# Designing a nanobody against an archaeal UPF0147 family protein

Target, a UPF0147 family protein from Archaea: MTSVDEVITLLKEISEDPHATKNTKSKIEGIIKILSAEEELSMRLNKASHELDELASNSDIDSYTRTQLLGVVSALETVDEE

Starting nanobody, numbered sequentially along its chain: QVQLQESGGGLVQPGGSLRLSCAASGFTVSEYPVGWFRQAPGKEREFVAASFGRVGETNYADSVKGRFTISTDNAKNTVYLQMNSLNSGDTAVYYCAALLRFLGLILSPSSYDYWGQGTQVTVSS

Predicted starting complex, target first:
């Protein structure tokens, strides 16, 4: 059900939301690159989860963006395919 | 089978309060985003508030922040919307909705899979 492509799609939507700052958009683009890399799936998921957790804990983001990013972290725990 | 049923709407004077209830079945309200949306005549359905217990977050539209409070009673599998300091701009049909796909934008009505029938809130001026 949950795939890496679905997670990437949601991340793109979050980054284009007016609530997202330019810094947040830039970091999300980096996370998408991590998920798209030529590495083992588990490695890509672990790296992305760590980066998302750090971004979500940043005091500069609004509560809406934080909720969305934490939702993505939770979704990454259920990813089992490309 | 997933069902959502709103209750608690009615006619209230400006400055008054109402508490809406959304009784859910077929899923656990604390595990998924459950949101309240509203639609005034001739307008698009708009976000009011959402609870996402799994990640410990609640969100409110700017127009209701400080006046409305979303909460849950897990024993009754019910989500509440406490509405205080109501004004005429709050007049609308209020809908409860659940996002069971997990992957969607919690402020967007199009992300939500399941909807209640709606309950009318009317604030008389």
């Amino acid at each position: 059900m949950t795939s890496v492509d679905e997670v990437i799609t949601l991340l793109k939507e979050i980054s284009e939301d007016p609530h997202a700052t330019k810094n947040t958009k830039s970091k999300i683009e980096g996370i998408i690159k991590i998920l798209s890399a030529e590495e083992e799936l588990s490695m890509r998921l672990n790296k992305a989860s760590h980066e998302l957790d750090e971004l979500a804990s940043n005091s500069d983001i609004d509560s809406y963006t934080r909720t969305q990013l934490l939702g993505v972290v939770s979704a990454l725990e259920t990813v089992d395919e490309e | 089978q997933v069902q959502l049923q709103e209750s608690g709407g009615g006619l209230v004077q400006p400055g008054g309060s109402l508490r809406l209830s959304c009784a859910a079945s077929g899923f656990t309200v604390s595990e998924y985003p459950v949101g309240w949306f509203r639609q005034a005549p001739g307008k698009e359905r708009e976000f009011v508030a959402a609870s996402f217990g799994r990640v410990g977050e609640t969100n409110y539209a700017d127009s209701v922040k400080g006046r409305f409070t979303i909460s849950t009673d897990n024993a009754k599998n019910t989500v509440y919307l406490q509405m205080n300091s109501l004004n005429s701009g709050d007049t609308a049909v209020y809908y409860c909705a659940a996002l069971l796909r997990f992957l969607g934008l919690i402020l967007s009505p199009s992300s939500y899979d399941y909807w209640g029938q709606g309950t009318q809130v009317t604030v008389s001026s």

All structures and changes in binding described here come from computation, not from experiment.

## 1. What does G104K do in CDR3?

The nanobody's Gly104 only grazes the target's Leu10 and Gln68. The candidate scores about level with the parent sequence, and the swap is not kept. Lysine makes the same faint contacts, while the nanobody's Leu103 picks up the target's Thr2. The flexible lysine may simply point toward solvent.

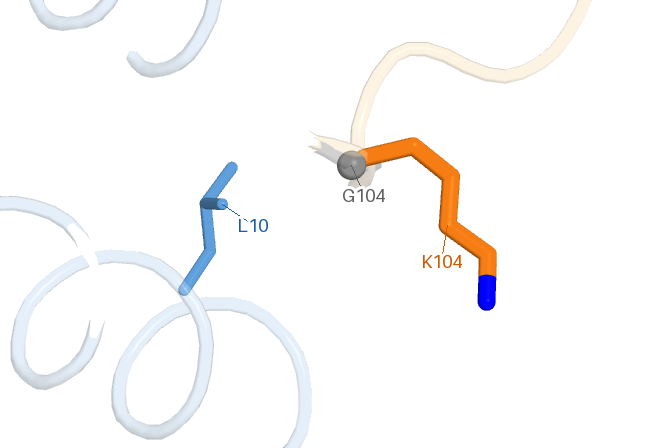
G104K beside the target's Leu10, with the old side chain gray, the new one orange and target residues blue. These views use one predicted model apiece and draw its polar contacts as dashes; only those that persist from model to model count as bonds in the text.

## 2. How do L105D and L107I fare together?

In CDR3, Leu105 rests against the target's Leu10, Glu13 and Ile14, and Leu107 against its Tyr64. This candidate underperforms in silico and is dropped. No reliable binding pose emerges. Aspartate plausibly suits neither the hydrophobic patch nor the negative charge of Glu13, but the two swaps cannot be judged separately.

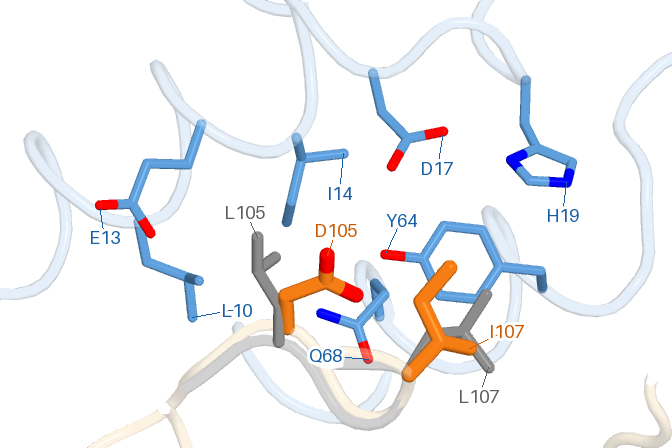
L105D and L107I laid onto the parent's pose, near the target's Leu10, Glu13, Ile14 and Tyr64.

## 3. What happens with G104W?

This swap returns to the nanobody's Gly104, at the fringe of the target's Leu10 and Gln68. The modelled interaction gets weaker, so glycine stays. The complex has no dependable arrangement, perhaps because a rigid indole ring cannot bend out of the way as lysine can.

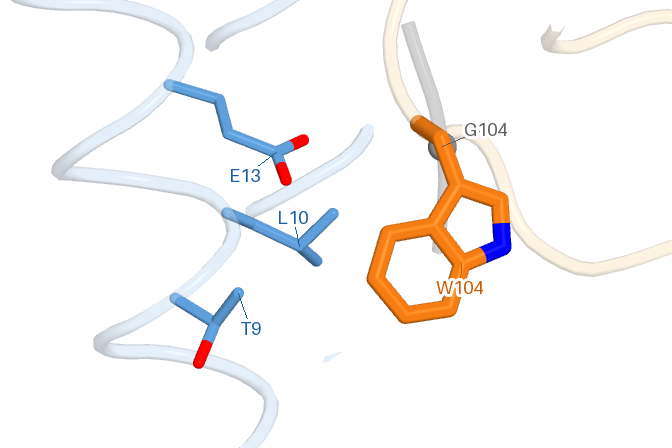
G104W with the target's Thr9, Leu10 and Glu13.

## 4. Does L103I change the fit?

Leu103 in CDR3 lies against the target's Glu6 and Ala75. The candidate scores far above the parent sequence and replaces it. Isoleucine keeps the Glu6 contact but leaves Ala75, and Phe52 in CDR2 now meets the target's Gly71. Branching closer to the backbone may seat the loop differently, though these contacts hardly explain so large a gain.

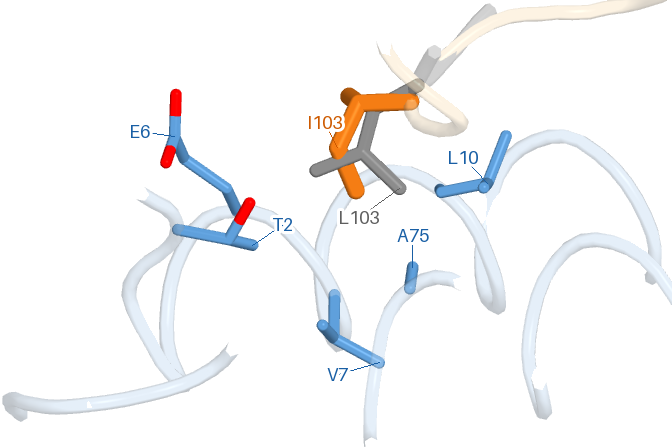
L103I among the target's Thr2, Glu6, Val7, Leu10 and Ala75.

## 5. What follows from E57Q in CDR2?

The nanobody's Glu57 presses against the target's Arg66 and Thr67 and forms a salt bridge with Arg66. With glutamine, the modelled interaction gets much weaker, and the swap is discarded. The nanobody cannot be placed with confidence. Glutamine has nearly the same shape but no charge, which suggests that the salt bridge is an anchor.

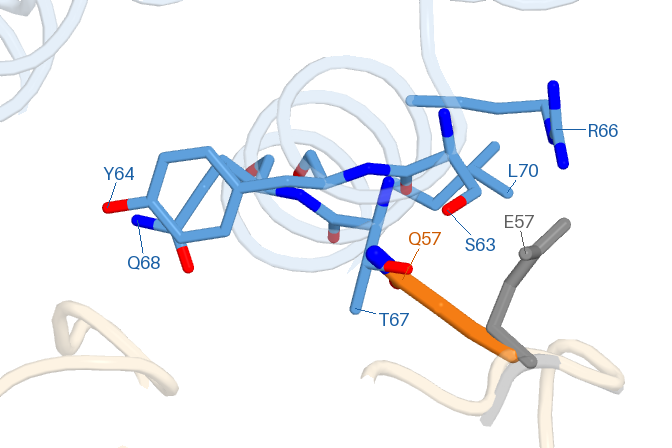
E57Q overlaid on the parent's pose, near the target's Arg66 and Thr67.

## 6. How does the interface respond to F52S?

Phe52 in CDR2 covers the target's Thr67 and Gly71. This candidate falls far below the parent sequence in score and is set aside. Its pose is uncertain. Glycine leaves an open spot on the target helix, which a broad ring can probably fill and a small, polar serine cannot.

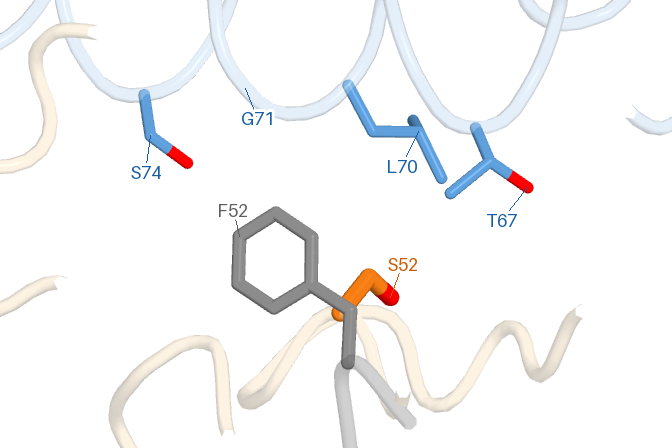
F52S facing the target's Thr67, Leu70, Gly71 and Ser74.

## 7. What is the effect of L107G?

Leu107 in CDR3 leans its side chain on the target's Tyr64. The candidate outperforms the parent sequence in silico, and L107G is carried forward alongside L103I. Gly107 hydrogen-bonds to Tyr64 through its backbone, and the nanobody's Asn59 packs against that tyrosine, while its Phe52 loses the target's Gly71. Removing the side chain seems to let the backbone approach the tyrosine.

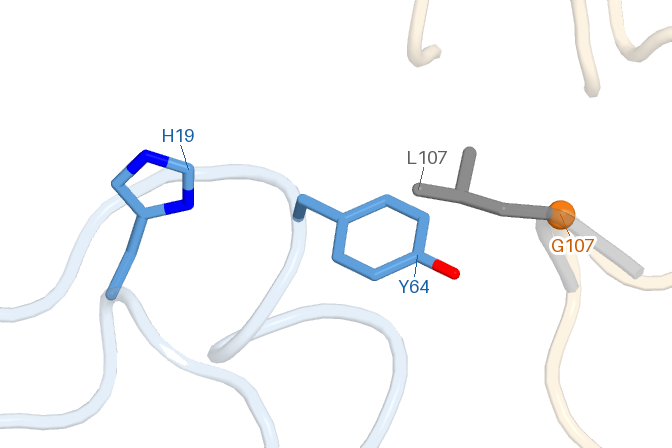
L107G with the target's His19 and Tyr64.

## 8. What do R54S and G104Q do as a pair?

In the parent sequence, Arg54 in CDR2 forms a salt bridge with the target's Glu77, and Gly104 in CDR3 brushes its Leu10 and Gln68. The pair underperforms badly in silico and is not adopted. No trustworthy pose is found. Serine cannot supply the positive charge, and glutamine may hinder the CDR3 turn, so either swap could be responsible.

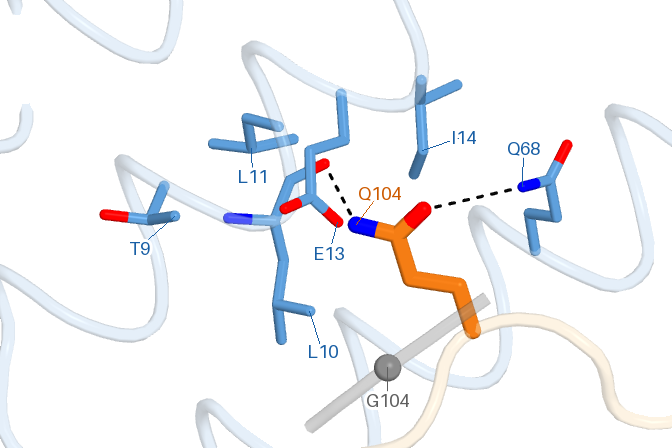
G104Q near the target's Leu10, Glu13 and Gln68.

## 9. Where do G104L and I106T lead?

Both swaps are in CDR3. Gly104 has only slight contact with the target, whereas Ile106 nestles against its Tyr64, Thr67 and Gln68, with a backbone hydrogen bond to Gln68. The modelled interaction becomes far weaker, and the parent sequence stands. The binding mode is unresolved. Threonine offers less hydrophobic surface and leucine may crowd the turn, but this candidate cannot separate those effects.

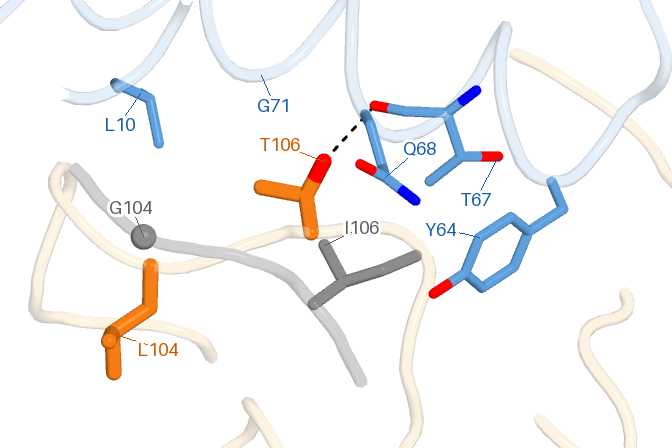
I106T and G104L with the target's Leu10, Tyr64, Thr67 and Gln68.

## 10. What comes of G53S?

Gly53 in CDR2 makes no lasting contact with the target. The candidate scores below the parent sequence and is passed over. Serine makes no stable contact either, so the contacts leave the result unexplained. An effect on loop shape is possible.

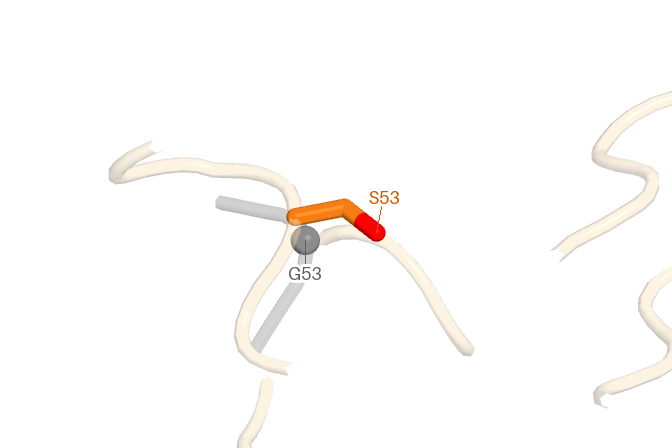
G53S, with no target residue close enough to draw.

## 11. How does E57R behave with L105I?

The nanobody's Glu57 pairs with the target's Arg66 and touches its Thr67, while Leu105 now sits against the target's Glu13, Ile14 and Gln68. In silico, this candidate underperforms by a wide margin, and neither swap is kept. It yields no credible pose. Arginine would put positive charge beside Arg66, a likely penalty, although isoleucine's altered shape may contribute.

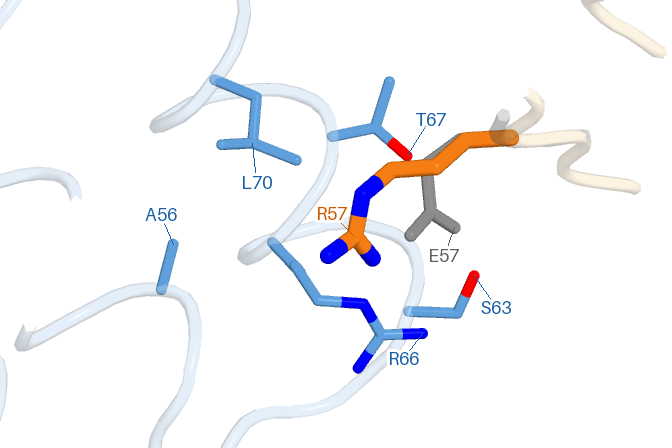
E57R placed on the parent's pose, near the target's Ser63, Arg66, Thr67 and Leu70.

## 12. What about E57Q with L105V?

Again the swaps affect Glu57, the partner of the target's Arg66, and Leu105, which contacts its Glu13, Ile14 and Gln68. The candidate scores far below the parent sequence and is dropped. Its placement on the target is unreliable. E57Q alone was very costly on an earlier parent, so the missing charge could suffice, leaving the shorter valine's effect unknown.

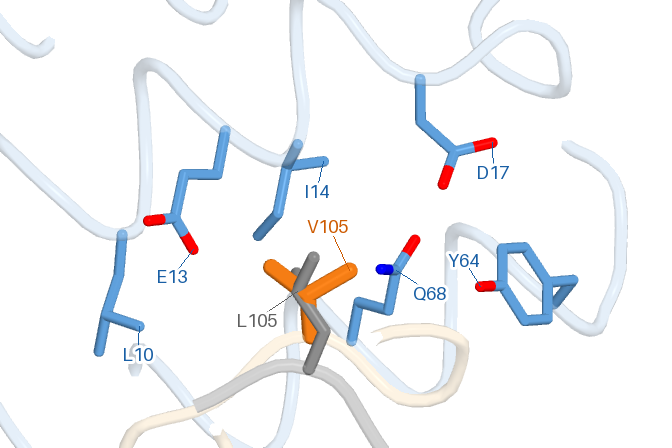
L105V near the target's Leu10, Glu13, Ile14 and Gln68.

## 13. What does F52L change?

At this stage, Phe52 in CDR2 rests on the target's Thr67. The modelled interaction weakens, so phenylalanine stays. Leucine still touches Thr67, but the nanobody's Arg54 and Glu57 lose their salt bridges to the target's Glu77 and Arg66. Glu57 instead gains contact with the target's Leu70, and Asn59 in CDR2 with its Thr67 and the backbone of Ser63. The ring may help hold CDR2 where its charges can pair.

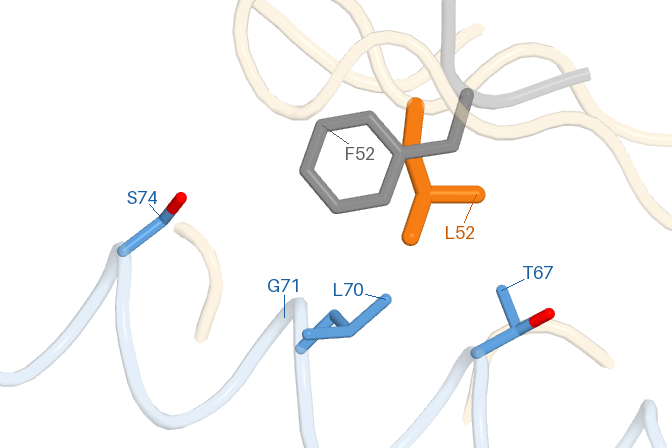
F52L opposite the target's Thr67, Leu70, Gly71 and Ser74.

## 14. How do F52T and G107Y play out?

The nanobody's Phe52 contacts the target's Thr67, and the backbone of Gly107 hydrogen-bonds to the target's Tyr64. The candidate scores much lower than the parent sequence and goes no further. No pose is predicted with confidence. Threonine removes a seemingly useful ring, and tyrosine adds bulk where glycine was favored, so both swaps are suspects.

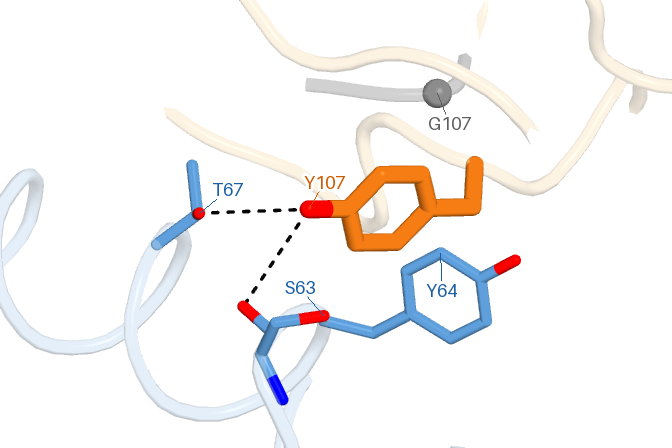
G107Y near the target's Ser63, Tyr64 and Thr67.

## 15. What results from G53S with S111G?

Neither Gly53 in CDR2 nor Ser111 in CDR3 touches the target consistently. The modelled interaction gets stronger, and both swaps join the parent sequence. The new residues also lack steady contacts, but the backbone of the nanobody's Thr58 gains a hydrogen bond to the target's Ser63. Because G53S alone scored below the same parent, S111G appears to make the difference, perhaps by letting the loops settle differently. Whether it helps without Ser53 is untested.

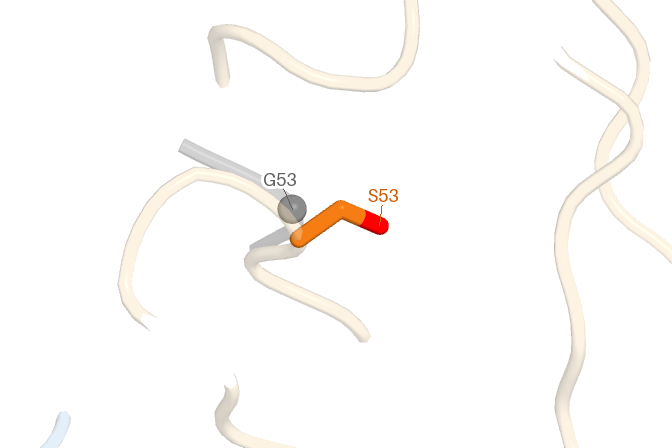
G53S, with no target residue within drawing range.

## 16. What does G104L do by itself?

The nanobody's Gly104 now just skims the target's Leu10. This candidate underperforms sharply in silico, and glycine is retained. Leucine only lightly touches the target's Leu10 and Glu13. The nanobody's Phe52 regains contact with the target's Gly71, but its Ile106 stops packing against Gln68. A bulky, branched side chain may disturb the turn while adding little contact of its own.

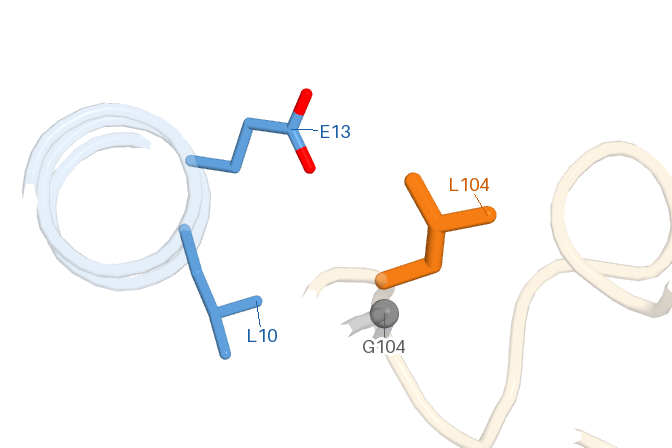
G104L beside the target's Leu10 and Glu13.

## The resulting design and what the target wants

The best design is candidate 15, carrying G53S, L103I, L107G and S111G. It scores far above the starting nanobody, and its interface is predicted with confidence.

Final nanobody: QVQLQESGGGLVQPGGSLRLSCAASGFTVSEYPVGWFRQAPGKEREFVAASFSRVGETNYADSVKGRFTISTDNAKNTVYLQMNSLNSGDTAVYYCAALLRFIGLIGSPSGYDYWGQGTQVTVSS

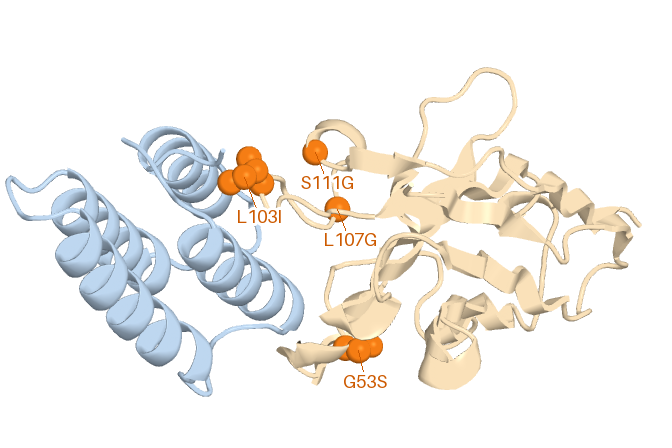
The final complex, with the target pale blue, the nanobody pale orange and side chains that differ from the start as orange spheres.

In CDR2, the predictions favor a negative charge at position 57, facing the target's Arg66, and an aromatic ring at 52, over its Thr67. Around them, the nanobody's Arg54, Thr58 and Asn59 hydrogen-bond to the target's Ser74, Ser63 and Thr67, respectively, while Val55 covers its Leu70.

In CDR3, they favor isoleucine at 103, against the target's Thr2, Glu6 and Val7, and glycine at 107, where the backbone meets its Tyr64. The hydrophobic Leu105 and Ile106 cover the target's Ile14, Tyr64 and Gln68 and look worth keeping, though neither was swapped alone. Arg101 pairs with the target's Glu6, and Phe102 lies on its Ser74 and Ala75, but both are untested. Away from the contacts, Ser53 is favored only in company with Gly111.

The predictions argue against removing the charge at nanobody position 57, shrinking the ring at 52, or placing a bulky hydrophobic residue at 104, where only glycine and flexible lysine hold their ground.